The target was a DUF86 domain-containing protein from Devosia.

Target sequence: MSDERIASHLDAIYDAASGAPEIIEHLSKAEFLTNRTAKLAAVMTLVIIGEAAARILQQHPEYAASHPEIPWPNIRSMRNRGAHGYDDLNFETVWDTVTNDLPVLAAQTKLLLGEFGGPLPPQIGS

Starting minibinder sequence: SMSLFEEVLKLIKNATDDPVIQELARRLLEMIEDNDDDDDDDSPQIIKAARILLRYLARRARDDRDDDDDD

Computed backbone of the complex, before any changes:
């Protein structure tokens, strides 16, 4: 069903964006740039968010159009944030995106998920 | 046929000694490559696998931090 697929993509965005503070909340930018595990987690966060937004735009364009307050193309671009070629990742840009954009995105996607009966909390065995 | 997924996964494999993270990244690379062979559509499986890898990475980052930080 379209609603289930849309909610699934929104859940992926919300889960990744709301989890980002766990990765970086106690780090300065300088500490982040030298923390291998945190850098990799931050990039994967942005890739998941961008891919899920790309799916919404590709498969559910009417839904995206009905929510113009959400910058869907900018969110989709997160799957490429910091990449400017085949051999280059800019972790400073990744840091800026995670710290500046994801808190707002988490709040926005939480509200959108409310239209489907609330955020889908992960019921995780671990 | 390069995407940020593939670039990031190769970076993960080269940047960490954790064999679980390396295996998850290797498997995800294989899933991405196989997806191109078909009309569809390992895309839901690929996003699900990426979320699992993210949880391992985030937990690892927190655990390293918490060993020194608490009390």
């Amino acid at each position: 069903m379209s609603d289930e697929r849309i909610a699934s993509h929104l859940d992926a965005i919300y889960d990744a964006a709301s989890g980002a503070p766990e990765i970086i909340e106690h780090l300065s930018k300088a500490e982040f740039l030298t923390n291998r595990t945190a850098k990799l987690a931050a990039v994967m966060t942005l890739v998941i968010i961008g891919e899920a937004a790309a799916r919404i735009l590709q498969q559910h364009p009417e839904y995206a159009a009905s929510h113009p307050e959400i910058p869907w193309p900018n969110i989709r671009s997160m799957r490429n944030r910091g990449a400017h070629g085949y051999d280059d990742l800019n972790f400073e840009t990744v840091w800026d995106t995670v710290t500046n954009d994801l808190p707002v995105l988490a709040a926005q996607t939480k509200l959108l998920l409310g239209e489907f009966g609330g955020p889908l909390p992960p019921q995780i065995g671990s | 046929s390069m995407s940020l997924f593939e670039e990031v996964l190769k970076l993960i494999k080269n940047a960490t000694d954790d064999p679980v993270i390396q295996e998850l990244a290797r498997r995800l690379l294989e899933m991405i490559e196989d997806n191109d062979d078909d009309d569809d559509d390992d895309s839901p499986q690929i996003i699900k696998a990426a979320r699992i890898l993210l949880r391992y990475l985030a937990r690892r980052a927190r655990d390293d931090r918490d060993d020194d930080d608490d009390d």

All structures and binding effects described here were predicted, and none were measured.

## Mutant 1

Together, L4F, F5Y, R51L and A61G ranked far worse than the starting design. No reliable pose emerged. In the parent, binder L4 and F5 had shared target V47, A61 had touched target T37, and R51 had formed salt bridges with target D11 and D15. Leucine cannot pair with those acids, but any of the edits could have contributed.

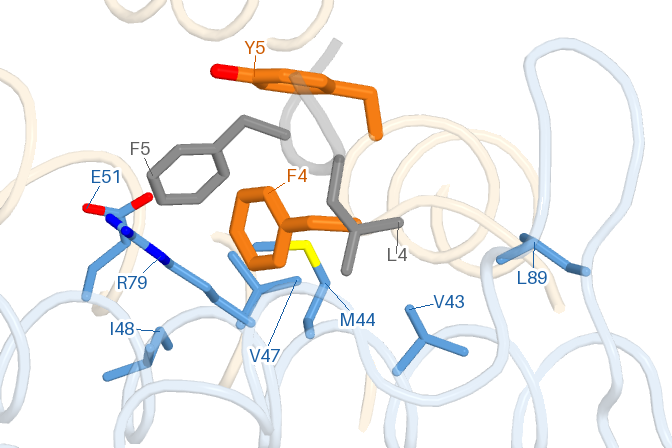
L4F and F5Y laid onto the parent's pose near target M44, V47 and E51, with old side chains gray, new ones orange and target residues blue. The close-ups each come from a single predicted structure, whose polar contacts are dashed; the text counts only contacts that most of the models share.

## Mutant 2

A61W alone was predicted to destabilize the complex severely. The alanine, in binder helix 3, had rested against target T37, whereas the mutant could not be placed with confidence. There was probably no room for an indole ring.

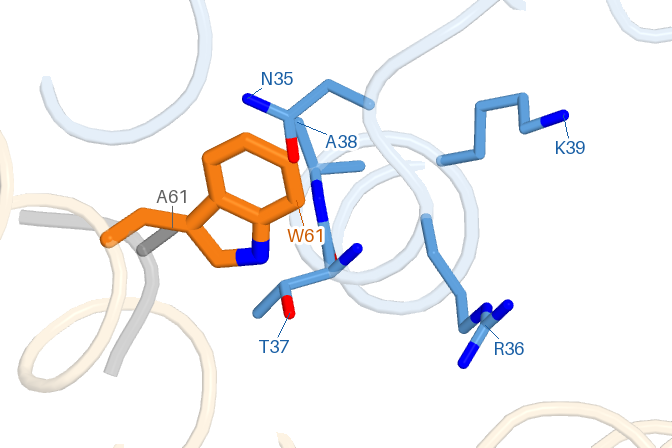
A61W laid onto the parent's pose beside target N35, T37 and A38.

## Mutant 3

With F5L and R60Q, predicted binding was stronger, and this mutant became the parent. In binder helix 1, L5 kept the phenylalanine's hydrophobic partners, target M44 and V47, but no longer touched E51. Q60 met target T37 as the arginine had, and binder L53 gained target M44. Neither edit could be credited separately.

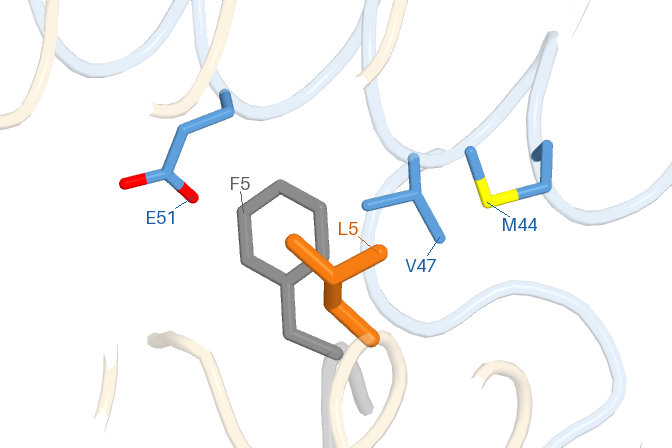
F5L with target M44, V47 and E51.

## Mutant 4

The combination of I47V, A50I, L57V and D64N ranked worse. The binder adopted another pose, with no edited residue in lasting contact. Previously, binder I47 had lain against target E51 and A52, A50 against I48, and L57 against A41, while D64 had grazed T37. Reshaping so much of helix 3 may have spoiled its fit.

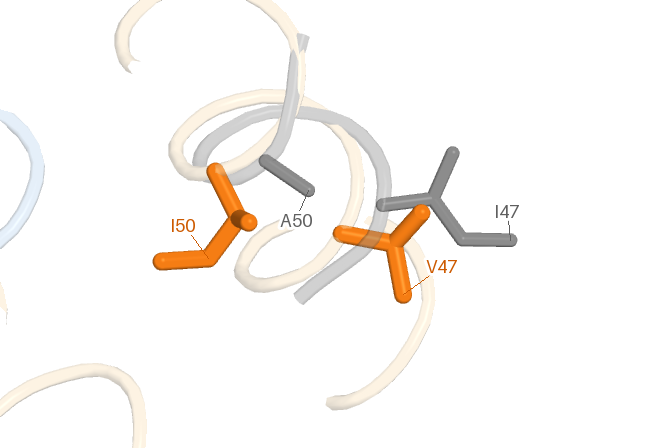
I47V and A50I, with the old binder laid onto the new pose and no target residue close enough to draw.

## Mutant 5

I47L and R65Q were jointly predicted to be helpful, and both were kept. Binder L47 added target I48 to its contacts with E51 and A52, perhaps because leucine branches farther from the backbone. Q65 retained target L27, reached H26 and hydrogen-bonded to N35. The backbone of binder A61 also bonded to that asparagine.

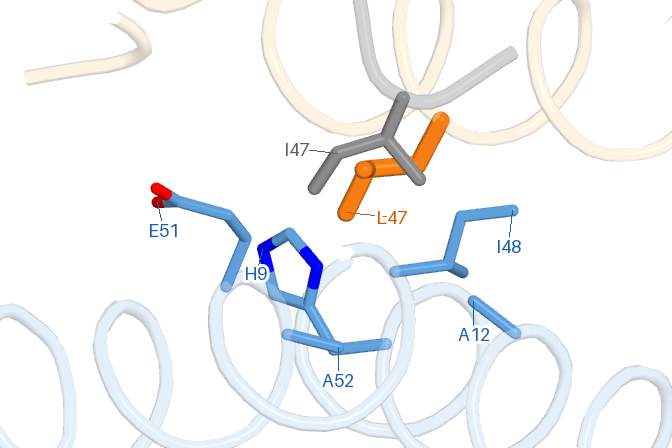
I47L among target I48, E51 and A52.

## Mutant 6

R51K greatly reduced predicted binding. The lysine still formed salt bridges with target D11 and D15, but lost the arginine's packing against D11 and A12. Farther along the binder, the hydrogen bonds to target N35 disappeared. Charge alone seemed insufficient, suggesting that arginine's broad, flat guanidinium group helped seat the helix.

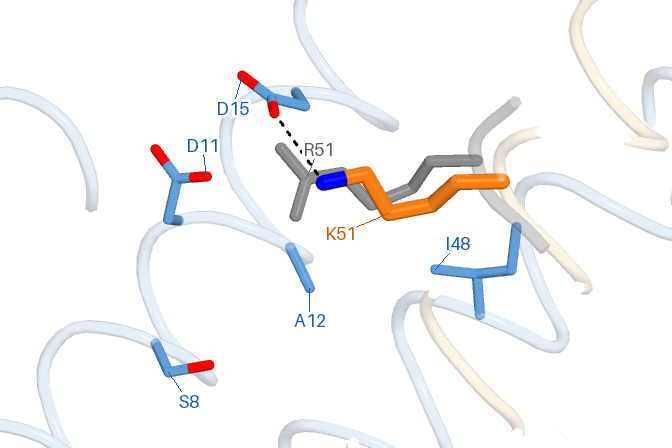
R51K with target D11, A12, D15 and I48.

## Mutant 7

The mutant carrying M2E, E7K, L54A and R62Y ranked far below the parent. Binder L54 had covered target A41, T45 and I48, whereas alanine touched only M44, probably leaving a hydrophobic gap. Y62 stayed against target H26 but lost the salt bridge to E25. Binder positions 2 and 7 gave up target E51 and a glancing contact with A83, respectively.

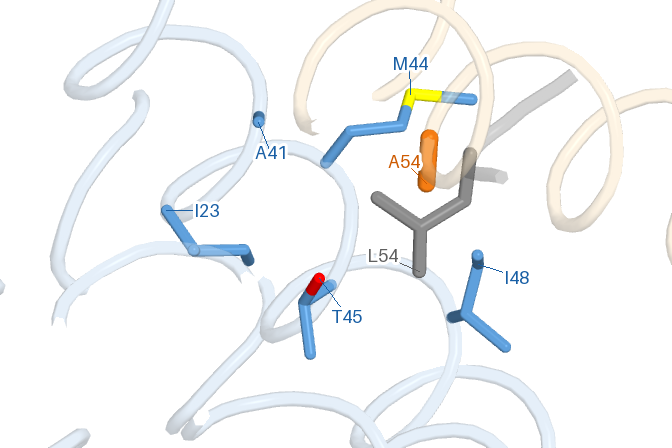
L54A near target A41, M44, T45 and I48.

## Mutant 8

Predicted binding was much weaker with L5I and A58E. The pose changed, and neither new residue held a contact. Binder L5 had leaned on target V47, and A58 had sat just within reach of target I23 and A41. A carboxylate beside those nonpolar residues could have been costly, as could isoleucine's different branching.

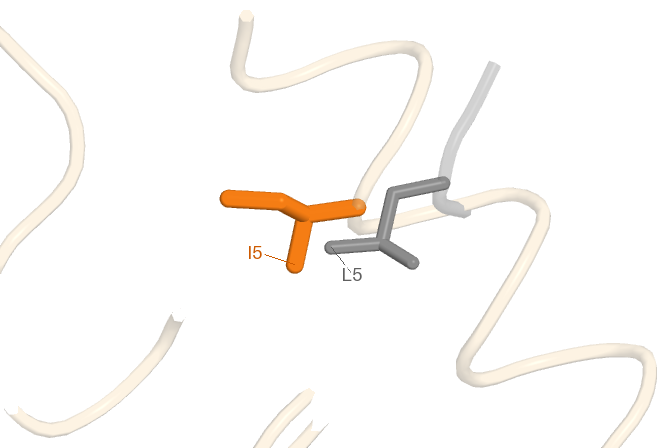
L5I, with the old binder laid onto the new pose and no target residue near enough to show.

## Mutant 9

L53F was predicted to be harmful. The ring touched target M44, as leucine had, but the binder's Q60, A61 and Q65 lost contacts with target T37, N35 and L27, respectively. The added bulk may have nudged the end of helix 3 away.

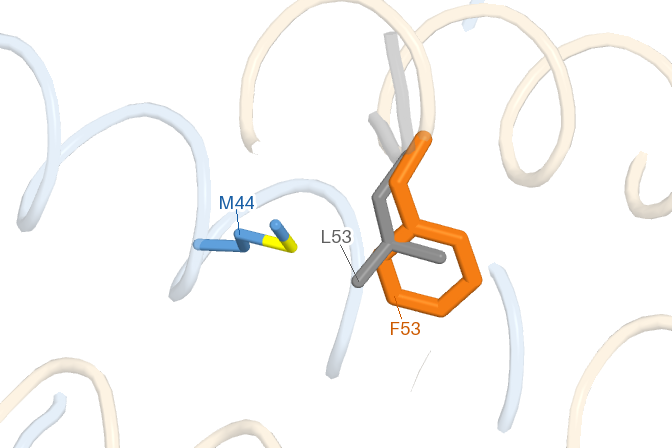
L53F beside target M44.

## Mutant 10

P44I was predicted to stabilize the complex and was carried forward. Near the start of binder helix 3, isoleucine kept proline's contacts with target R5 and H9 and added S8. Nearby, binder D40 gained a hydrogen bond to target H9, and the D37 backbone gained one to target R55. The larger side chain plausibly covered this surface better.

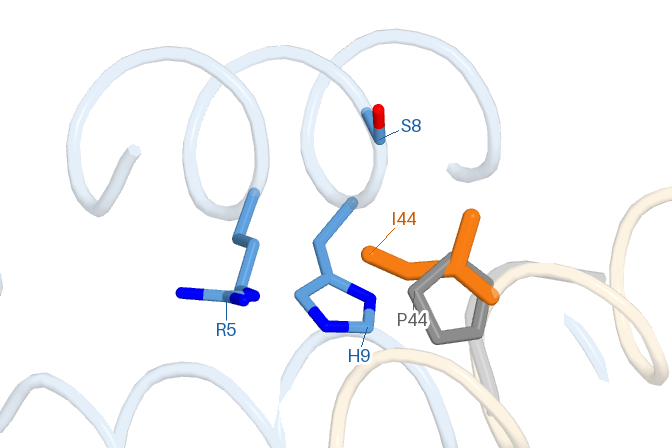
P44I against target R5, S8 and H9.

## Mutant 11

D39G, D41L, L53A and R62Q together ranked far worse, and no dependable pose was found. In the parent, binder D41 had formed a salt bridge with target R5, L53 had touched M44, and R62 had bonded to the E22 backbone and rested on H26. D39 had made no lasting contact. Weakening several separate anchors may have been too much.

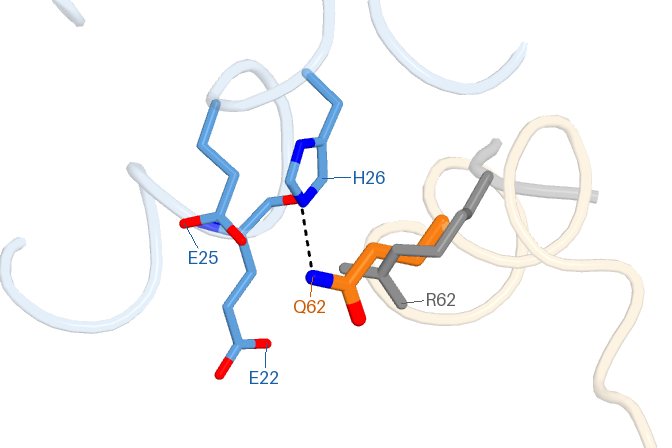
R62Q near target E22, E25 and H26.

## Mutant 12

L5M with A61P left predicted binding essentially unchanged, and the parent was retained. Flexible, nonpolar M5 preserved leucine's contacts with target M44 and V47. P61 lost alanine's contacts with target N35, T37 and A38, and binder D64 lost its hydrogen bond to T37. The contacts did not explain why these losses were tolerated.

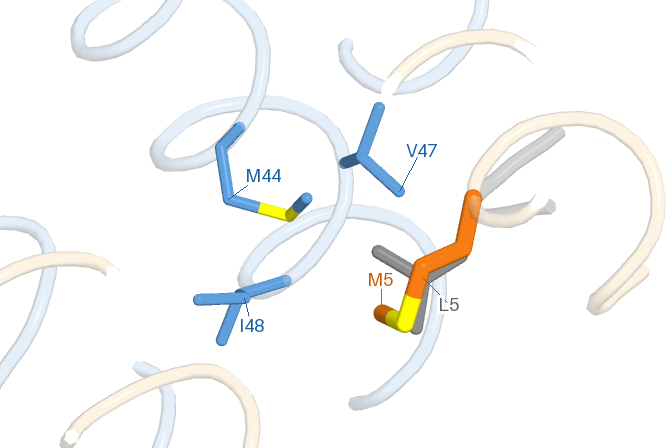
L5M with target M44, V47 and I48.

## Mutant 13

Combining D38L, L47I, L54Q and L57V weakened predicted binding. Binder I47 lost target I48, and the shorter V57 kept A41 but lost T37 and L40. Q54 hydrogen-bonded to target T45 but left A41, while loop residue L38 only brushed target R55. The new polar bond apparently did not offset the thinner hydrophobic packing.

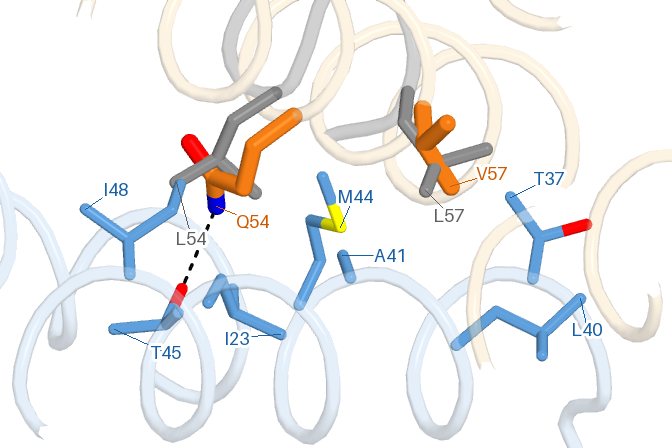
L54Q and L57V near target T37, L40, A41 and T45.

## Mutant 14

A15Q and I44A together ranked worse. Binder Q15 stayed against target R36 and added a backbone hydrogen bond to it. A44 merely grazed target S8, where isoleucine had spanned R5, S8 and H9. That loss was the likelier cause, given the predicted benefit of P44I.

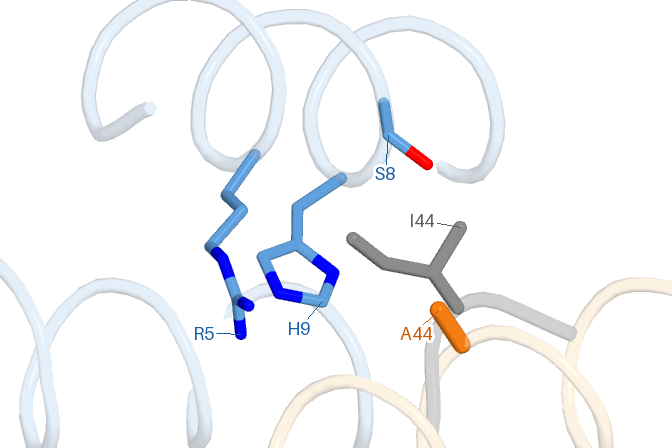
I44A facing target R5, S8 and H9.

## Mutant 15

The pair M2E and L4F was predicted to be harmless but offered no gain, and was not kept. Binder E2 lost methionine's contact with target E51, and F4 met target R79, N80 and A83 just as leucine had. Both positions appeared tolerant, so these edits probably did not explain the outcomes of mutants 1 and 7.

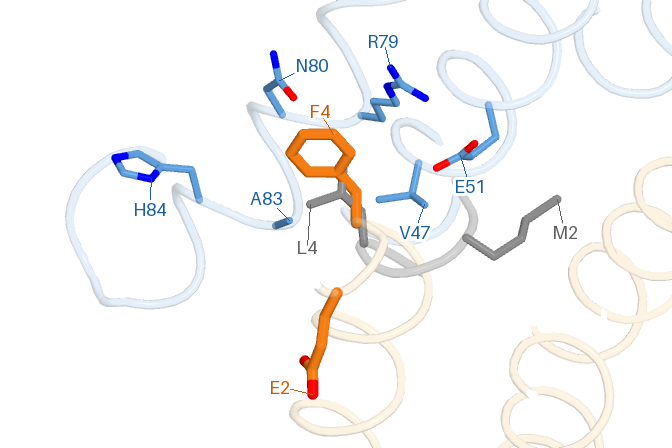
L4F and M2E near target E51, R79, N80 and A83.

## Mutant 16

With D38L and Q60L, predicted binding stayed about level, so the parent remained. Binder L38, replacing an aspartate that had skimmed target Q58 and Q59, took over D37's backbone hydrogen bond to target R55. L60 touched target T37 as glutamine had. Neither position seemed to need a polar side chain.

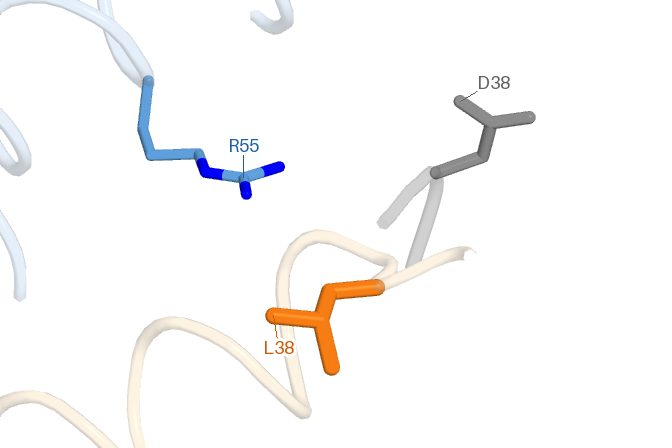
D38L near target R55, with the old binder laid onto the new pose.

## Mutant 17

L4A, L11E, T16V and D40E improved predicted binding and were kept. Binder E40 retained hydrogen bonds to target H9 and H60 and added a salt bridge to R5, plausibly through its longer reach. A4 kept target R79 and traded N80 and A83 for V47. E11 met target Y86 instead of L40, and V16 newly brushed target T37 and L40. No edit's contribution was isolated.

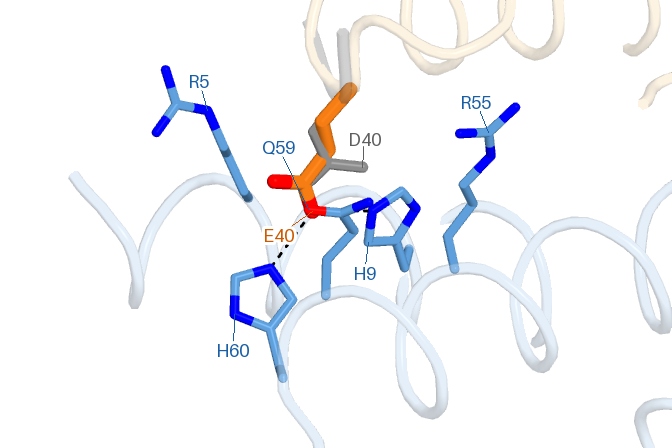
D40E with target R5, H9, Q59 and H60.

## The final design

Mutant 17 was the best overall, ranking far above the start with a confidently predicted interface. It carried L4A, F5L, L11E, T16V, D40E, P44I, I47L, R60Q and R65Q.

Final sequence: SMSALEEVLKEIKNAVDDPVIQELARRLLEMIEDNDDDDEDDSIQILKAARILLRYLARQARDDQDDDDDD

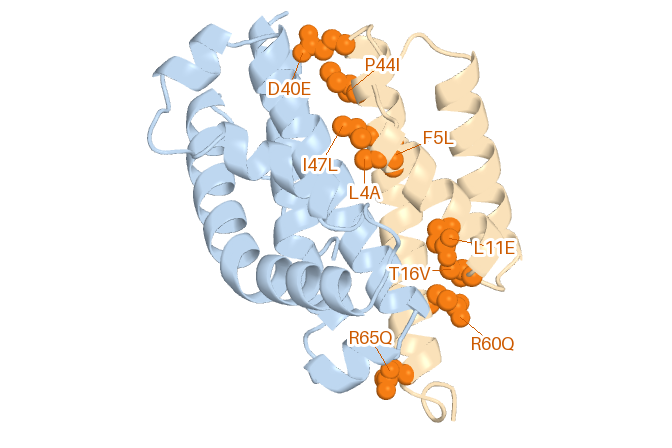
The whole final complex, with the target pale blue, the binder pale orange and side chains that differ from the start as orange spheres.

The predictions favored an interface carried mainly by binder helix 3. Single edits gave the clearest guidance: arginine at 51 against target D11, A12 and D15, isoleucine at 44 across target R5, S8 and H9, and leucine at 53 against target M44. They argued against lysine at 51, phenylalanine at 53 and tryptophan at 61, where a compact residue suited target T37.

Combined edits suggested, less firmly, leucines at binder positions 47, 54 and 57 over the target surface formed by A41, T45, I48 and A52, and leucine or methionine at 5 against target V47. Polar partners were favored around this core: acids at binder 40 and 41 for target R5, arginine at 62 for target E22, E25 and H26, and glutamine at 65 for target N35. Binder positions 2, 4, 38 and 60 were more permissive. Mutants that shortened the core leucines or put a charge at 58 ranked worse, so the predictions favored keeping that face filled and nonpolar.